# A helical minibinder against a bacterial STAS/SEC14 domain protein

The starting design is a 63-residue minibinder that lays two helices against a largely helical patch of its target, a bacterial STAS/SEC14 domain-containing protein. Nothing here has been measured in a lab: the structures and the effect of every mutation come from computation.

Target sequence: MDFRVSIPEGQDYVLIEVFKPITSNFALEFGCEARKLGEEFNLKKFLFDVRGAPNIQSVAKNYVFAYKELPEIKFPKSAISAFLLDQGDDSHEFIELAFKNAGYTLMSFTRQDEAIEWLKSH

Starting binder: SNWSPASRKQKALDLLTAGLKYLAGRIKYVKENVPGGDKRDQLLDDYTEDYQMLEKLYAELAA

Predicted starting complex, target first:
């Protein structure tokens, strides 16, 4: 299993659990499934659990993903997204900056309870 | 707030510039710190290709 997209019982966010290193095509795949489930249940909050899933995309591909591919799969600009990272994993720094610069709302956490609390505050 | 089309374009150019600076630093680091051999060569090739692609993206956006 490469990733899992679900809505945890009683919650108002989509959970995306990623189990492999992140390439551009893989990110597009789970991003598209996240958008589909969010649209189906009218949810705008996303928790991307990428612990153990380093981002191995090139800098150029991170830019193209944030500025071109996310809009093409219609990932909503109104989305509120949390990244859950391993402590010391800096592989997502550029994609985080690219998302923010592209106009998406995103915050990163190393503690799951803080990520969920932040999502609830929105 | 700078949420005009021109501001959005400038934010994208600034991000590409930050990416170019980062990759230049990575290339310099590899040249100075990674012993010669296949691993060093591959890292330099990968970073250089990435740098060149970012230059292309910058030029296309700035045009």
């Amino acid at each position: 299993m490469d990733f899992r997209v679900s809505i945890p019982e009683g919650q108002d966010y989509v959970l995306i659990e990623v189990f492999k290193p992140i390439t551009s095509n893989f990110a597009l795949e789970f991003g598209c499934e996240a958008r589909k489930l969010g649209e189906e249940f009218n949810l705008k909050k996303f928790l991307f659990d990428v612990r153990g899933a380093p981002n191995i995309q090139s800098v150029a591909k991170n830019y193209v993903f944030a500025y071109k591919e996310l809009p093409e799969i219609k990932f909503p600009k109104s989305a509120i997204s949390a990244f859950l990272l391993d402590q010391g994993d800096d592989s997502h720094e550029f994609i985080e900056l690219a998302f923010k610069n592209a106009g998406y709302t995103l915050m990163s956490f190393t503690r799951q309870d803080e990520a969920i609390e932040w999502l609830k505050s929105h | 707030s700078n949420w005009s089309p021109a501001s959005r374009k400038q934010k994208a150019l600034d991000l590409l510039t930050a990416g170019l600076k980062y990759l230049a630093g990575r290339i310099k680091y590899v040249k100075e710190n990674v012993p010669g051999g296949d691993k060093r060569d591959q890292l330099l090739d990968d970073y250089t290709e990435d740098y060149q692609m970012l230059e292309k993206l910058y030029a296309e956006l700035a045009a």

On binder helix 1, Leu15 nestles among the target's Tyr63, Tyr67, Phe94, Leu97 and Ala98. Beside it, Ala12 meets target Tyr67, Leu16 meets target Tyr63, and the Lys11 backbone hydrogen bonds to target Asn101. Farther along, the binder's Tyr22 and Leu23 lean on target Val59.

On binder helix 2, Asp50 hydrogen bonds to the backbone of target Val59 and Ala60, while Met53, Leu54 and Leu57 together cover the target's Val59, Ala60, Tyr63 and Val64. Trp3, in the binder's N-terminal loop, rests on target Gly103. Each mutant is built on the running best and compared with it.

## Helix 1 along target Tyr63 and Val59

L15M is predicted to weaken binding. Methionine still reaches the target's Phe94, Leu97 and Ala98, but gives up leucine's contacts with Tyr63 and Tyr67, and binder Lys11 loses its hydrogen bond to target Asn101. A long, flexible side chain may fit this spot less comfortably, so the starting design is kept.

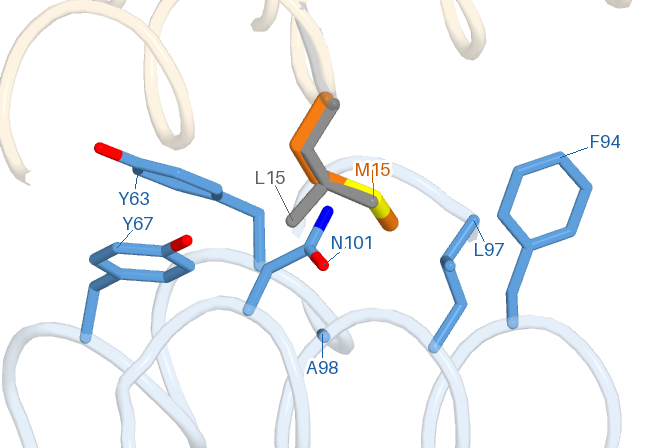
L15M, with the old side chain in gray, the new one in orange, and target Tyr63, Tyr67, Phe94, Leu97, Ala98 and Asn101 in blue. Throughout, dashed lines are the polar contacts of just the one model drawn; a bond that most other predictions lack is treated as absent in the text.

L16F is a large predicted loss. Leucine lies against target Tyr63, whereas the phenylalanine mutant cannot be placed on the target with any certainty. There are no new contacts to read, but a rigid ring may need more room than this position offers.

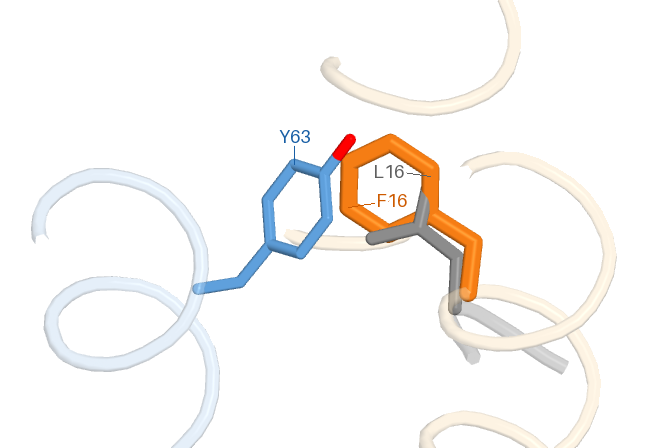
L16F beside target Tyr63.

L23V is predicted to bind more tightly and becomes the running best. Valine keeps leucine's contact with target Val59, and binder Ala12 now also reaches target Tyr63, although the Lys11 hydrogen bond to target Asn101 goes. Perhaps the shorter side chain lets helix 1 settle more comfortably against the target.

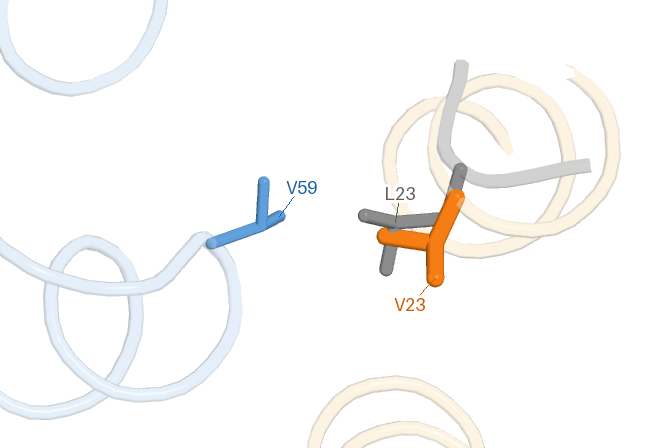
L23V beside target Val59.

L16R makes a much poorer predicted binder. Arginine finds no lasting partner in place of leucine's contact with target Tyr63, and the binder moves. Its Ala12 leaves target Tyr63 and Tyr67, its Lys21 forms a salt bridge with target Glu93, and its Tyr22 meets target Ser91 and hydrogen bonds to the backbone of target Gln57. These new contacts apparently cannot replace the original seating.

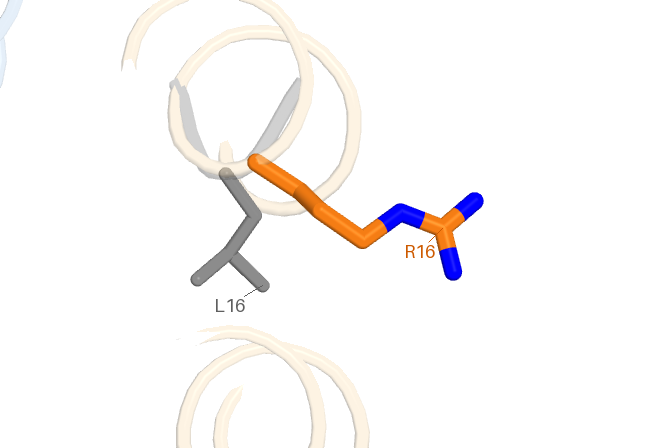
L16R, with the old binder laid onto the new pose and no target residue near enough to draw.

L16W is predicted to weaken binding severely. The contact with target Tyr63 is again lost and the binder shifts, pulling Ala12 off the target tyrosines. Its Lys11, Ala18 and Lys21 pick up contacts with target Asn101, Phe94 and Glu93, respectively. Phenylalanine, arginine and tryptophan are all larger than leucine, which suggests a size limit at position 16. Leu16 stays.

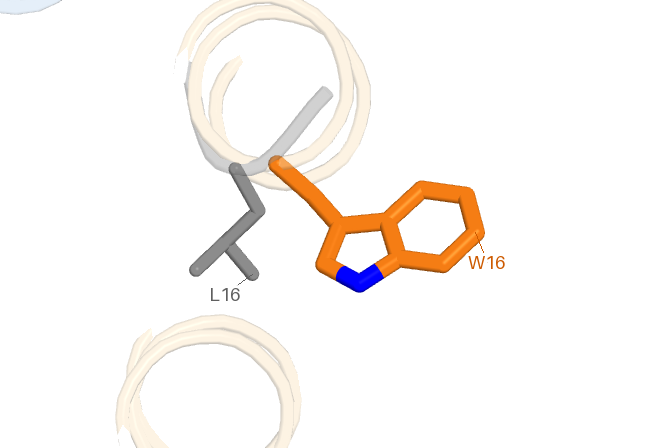
L16W, with the old binder superimposed on the new pose and no target residue within drawing range.

## The helix 2 face and the rim of the site

L57V is a predicted loss. Leucine spans the target's Ala60, Tyr63 and Val64, while valine touches only Tyr63. The binder's Lys11 regains its hydrogen bond to target Asn101, but that does not compensate. Valine probably lacks the reach to cover this stretch of the target helix, and it is also a poorer helix former than leucine.

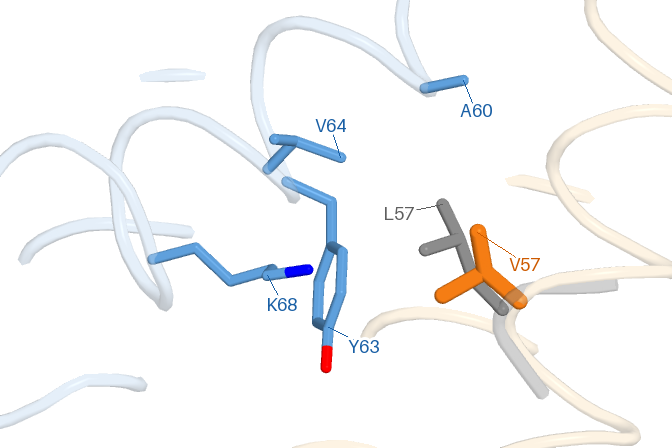
L57V with target Ala60, Tyr63, Val64 and Lys68.

Combining W3K, G19M, Y22V and L54Y is predicted to be very damaging. In the running best, Trp3 lies on target Ala102 and Gly103, Gly19 grazes target Val59 and Phe94, Tyr22 meets Val59, and Leu54 covers Val59 and Ala60. The mutant has no reliable docked position. Extra bulk at binder positions 19 and 54 could crowd target Val59, but no single mutation can be blamed.

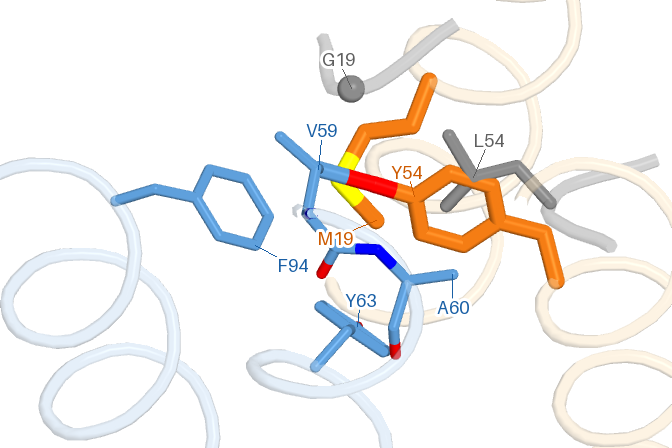
L54Y and G19M with target Val59, Ala60, Tyr63 and Phe94.

W3L is predicted to strengthen binding and joins L23V in the running best. Leucine gives up tryptophan's contacts with target Ala102 and Gly103 and makes no consistent ones of its own. Elsewhere, binder Lys11 now both touches and hydrogen bonds to target Asn101, and binder Arg8 no longer sits near the similarly charged target Lys77. The benefit may therefore be indirect, through the way the start of helix 1 sits.

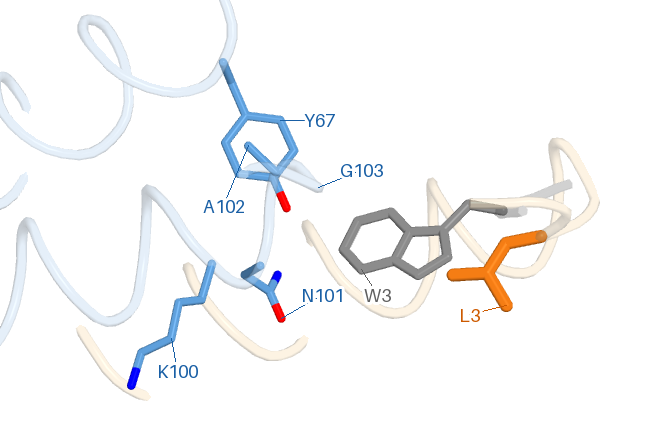
W3L with target Tyr67, Lys100, Asn101, Ala102 and Gly103.

## Around target Ser58, Val59 and Ala60

M53D is predicted to be tolerated, with essentially no change, and is not carried forward. Methionine rests on target Ala60, which aspartate only brushes, so that contact seems to contribute little. Binder Arg8 also returns to the vicinity of target Lys77, a reason not to give that pair of like charges much weight.

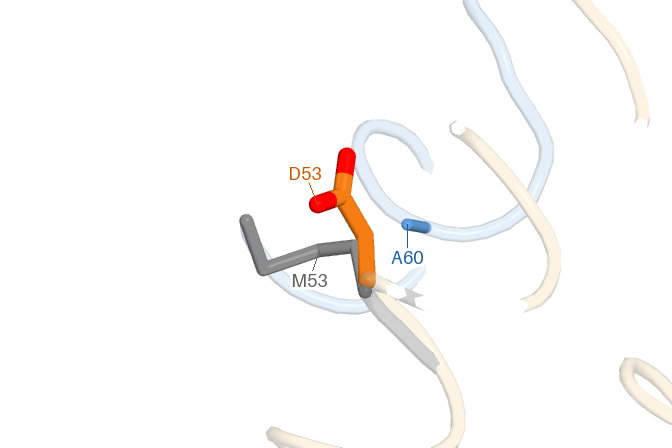
M53D beside target Ala60.

D50Y is predicted to bind far more weakly. Aspartate sits against target Ser58 and Val59 and hydrogen bonds to the backbone of Val59 and Ala60, just where a target helix begins. The first turn of a helix has free amide NH groups and a partial positive charge, a natural home for a carboxylate. Tyrosine is bulky and neutral, and this mutant finds no dependable binding mode.

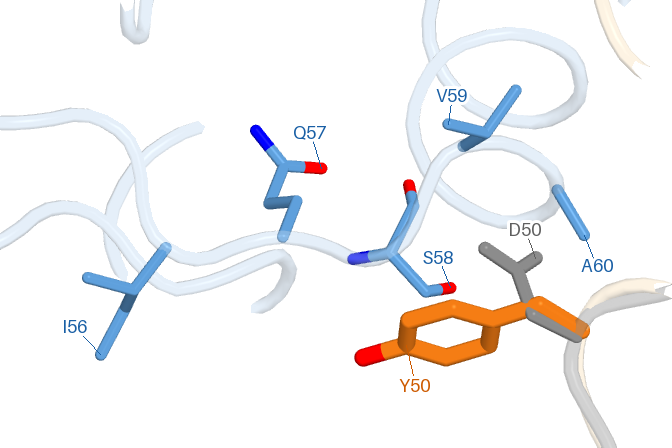
D50Y laid onto the earlier design's pose, with target Ile56, Gln57, Ser58, Val59 and Ala60.

Together, K11T, L15D, D50H and L57W give a large predicted loss. The placement of the binder becomes uncertain, so only the old contacts offer clues. The mutations alter the residue lying against target Asn101, put a charge into the hydrophobic patch around target Phe94, remove the carboxylate at the helix start, and add bulk over target Val64. Their effects cannot be separated.

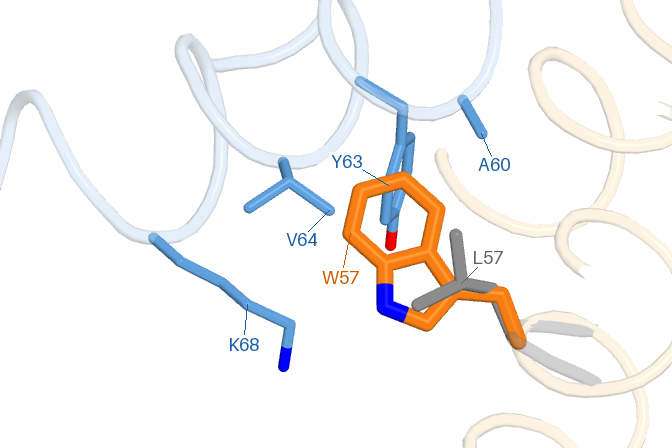
L57W in the mutant laid onto the earlier design's pose, with target Ala60, Tyr63, Val64 and Lys68.

With D50I, the design is a far poorer predicted binder. An isoleucine side chain cannot accept the hydrogen bonds that aspartate takes from target Val59 and Ala60, and no convincing complex emerges. Covering those backbone groups with hydrocarbon would presumably leave them without partners.

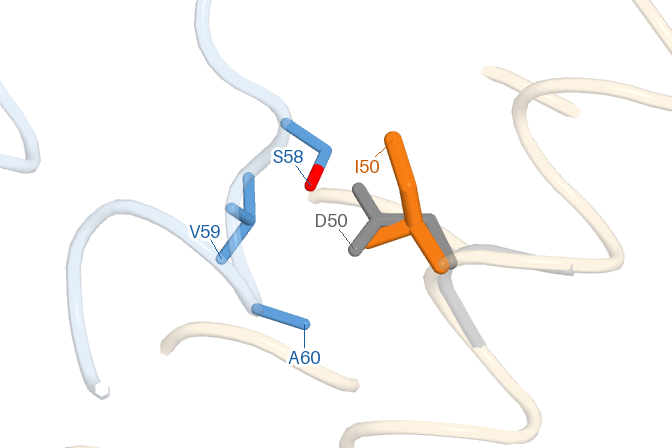
D50I laid onto the earlier design's pose, with target Ser58, Val59 and Ala60.

L54W is predicted to be severely damaging. Leucine fits over target Val59 and Ala60, one helical turn from binder Asp50, and with tryptophan the binder's position is unresolved. The likely trouble is size, since an indole here could hold helix 2 away from the target and disturb the neighbouring hydrogen bonds.

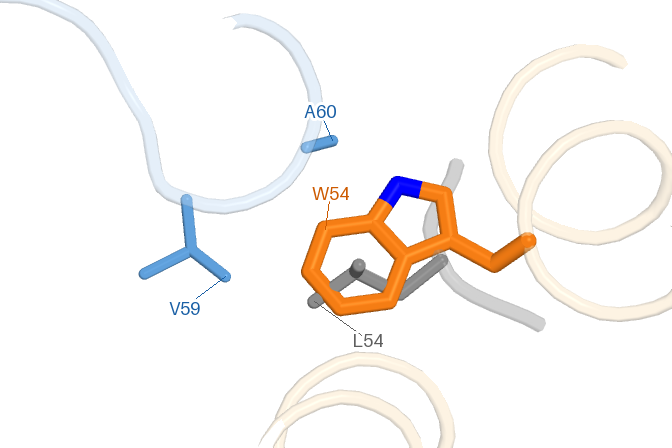
L54W with target Val59 and Ala60.

## From target Asn101 across to Val59

L15A is a predicted gain, and the running best now carries W3L, L15A and L23V. Alanine keeps leucine's contacts with target Tyr63 and Asn101 but lets go of Tyr67, Phe94, Leu97 and Ala98, and binder Leu57 slips off target Tyr63. The contacts do not explain the improvement. Given that methionine fared worse than leucine, albeit in an earlier background, a compact side chain may simply be easier to accommodate here.

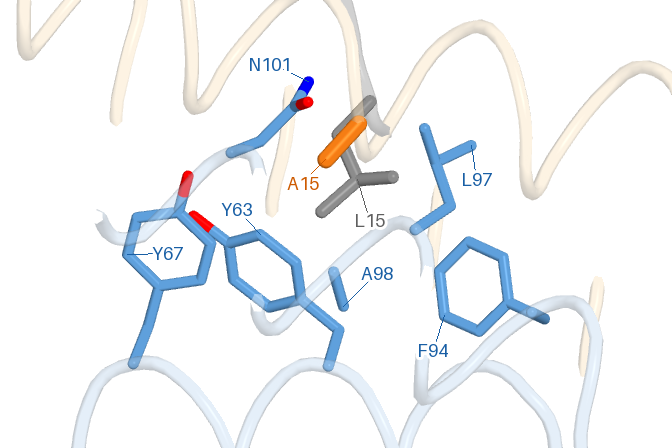
L15A with target Tyr63, Tyr67, Phe94, Leu97, Ala98 and Asn101.

The mutant carrying A12L, D14E, D50N and L54I is predicted to bind much more weakly. Beforehand, the binder's Ala12 lies on target Tyr67, its Asp14 skims target Asn101, and its Asp50 and Leu54 hold target Val59 and Ala60. Afterwards there is no trustworthy arrangement to inspect. Both helices change at once, so this mutant alone cannot locate the cause.

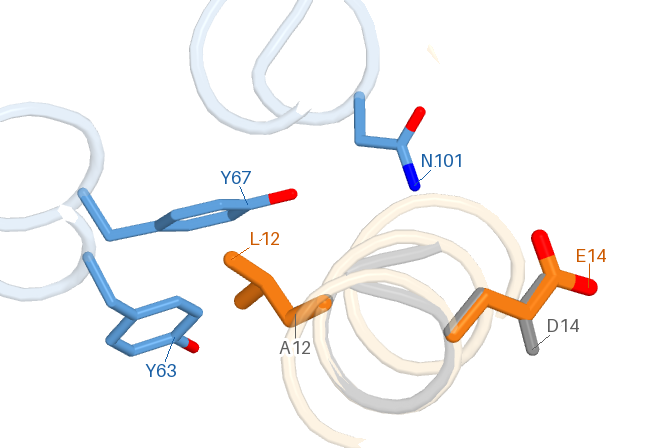
A12L and D14E in the mutant laid onto the earlier design's pose, with target Tyr63, Tyr67 and Asn101.

D50N by itself is a large predicted loss. Asparagine keeps the hydrogen bond to the backbone of target Ala60, touches that residue and gains a hydrogen bond to Ser58, but loses both the backbone bond and the contact with Val59. It is nearly the same size as aspartate, so, taken with tyrosine and isoleucine, it points to the charged carboxylate as the important feature. This mutation could suffice to explain the preceding mutant, though that does not show the other three are harmless.

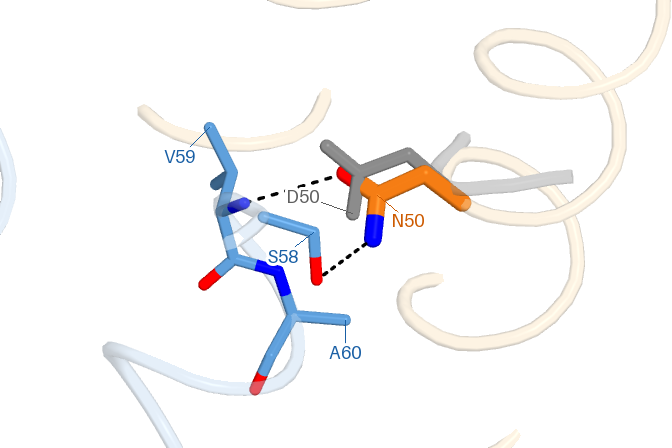
D50N with target Ser58, Val59 and Ala60.

The combination of L3W, S7E, Y22L and L61V is predicted to be advantageous and becomes the running best. The restored Trp3 lies on target Asn101 and Gly103, where leucine had no stable partner. Leu22 keeps tyrosine's contact with target Val59 and adds Phe94. Glu7, like the serine before it, has no regular contact with the target, and position 61 still only grazes target Tyr63, while binder Leu57 regains its contact with that ring. Better hydrophobic packing at position 22 is plausible, especially as leucine earlier outdid tryptophan at position 3, but the credit belongs to the set.

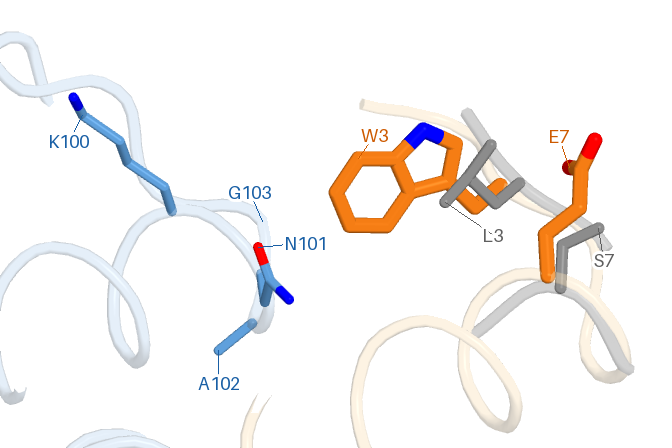
L3W and S7E with target Lys100, Asn101, Ala102 and Gly103.

## The whole interface

That mutant is the best of the series and a far better predicted binder than the start. It differs from the start by S7E, L15A, Y22L, L23V and L61V, with position 3 back at tryptophan.

Final binder: SNWSPAERKQKALDALTAGLKLVAGRIKYVKENVPGGDKRDQLLDDYTEDYQMLEKLYAEVAA

Its interface is modelled with confidence. Asp50 still holds the start of the target helix, the backbones of binder Lys11 and Ala12 hydrogen bond to target Asn101 and Tyr67, respectively, and binder Glu60 forms a salt bridge with target Lys68.

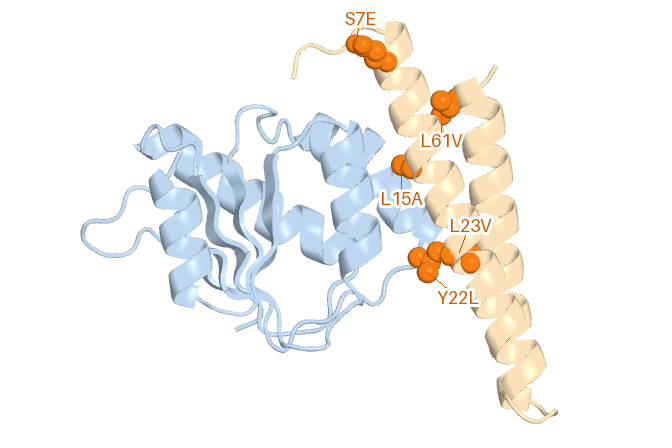
The whole final complex, with the target in pale blue, the binder in pale orange, and side chains that differ from the start as orange spheres.

## What this target wants from a binder

The predictions most clearly favor aspartate at binder position 50, facing the backbone of target Val59 and Ala60. Tyrosine, isoleucine and even asparagine are large predicted losses there. Along the same target helix they favor leucine at binder positions 16, 54 and 57. The things to avoid are aromatics or arginine at 16, tryptophan at 54, and shortening to valine at 57.

On helix 1 the predictions favor compact side chains, with alanine at 15 and valine at 23 each preferred to leucine, and methionine disfavored at 15. Leucine at 22 appears to suit target Val59 and Phe94, though it is supported only as part of a combination. Position 53 tolerates aspartate, and position 3 works with either leucine or tryptophan. Overall, the predictions favor a carboxylate at the start of the target helix, flanked by small and medium aliphatic side chains that cover its hydrophobic face without crowding it.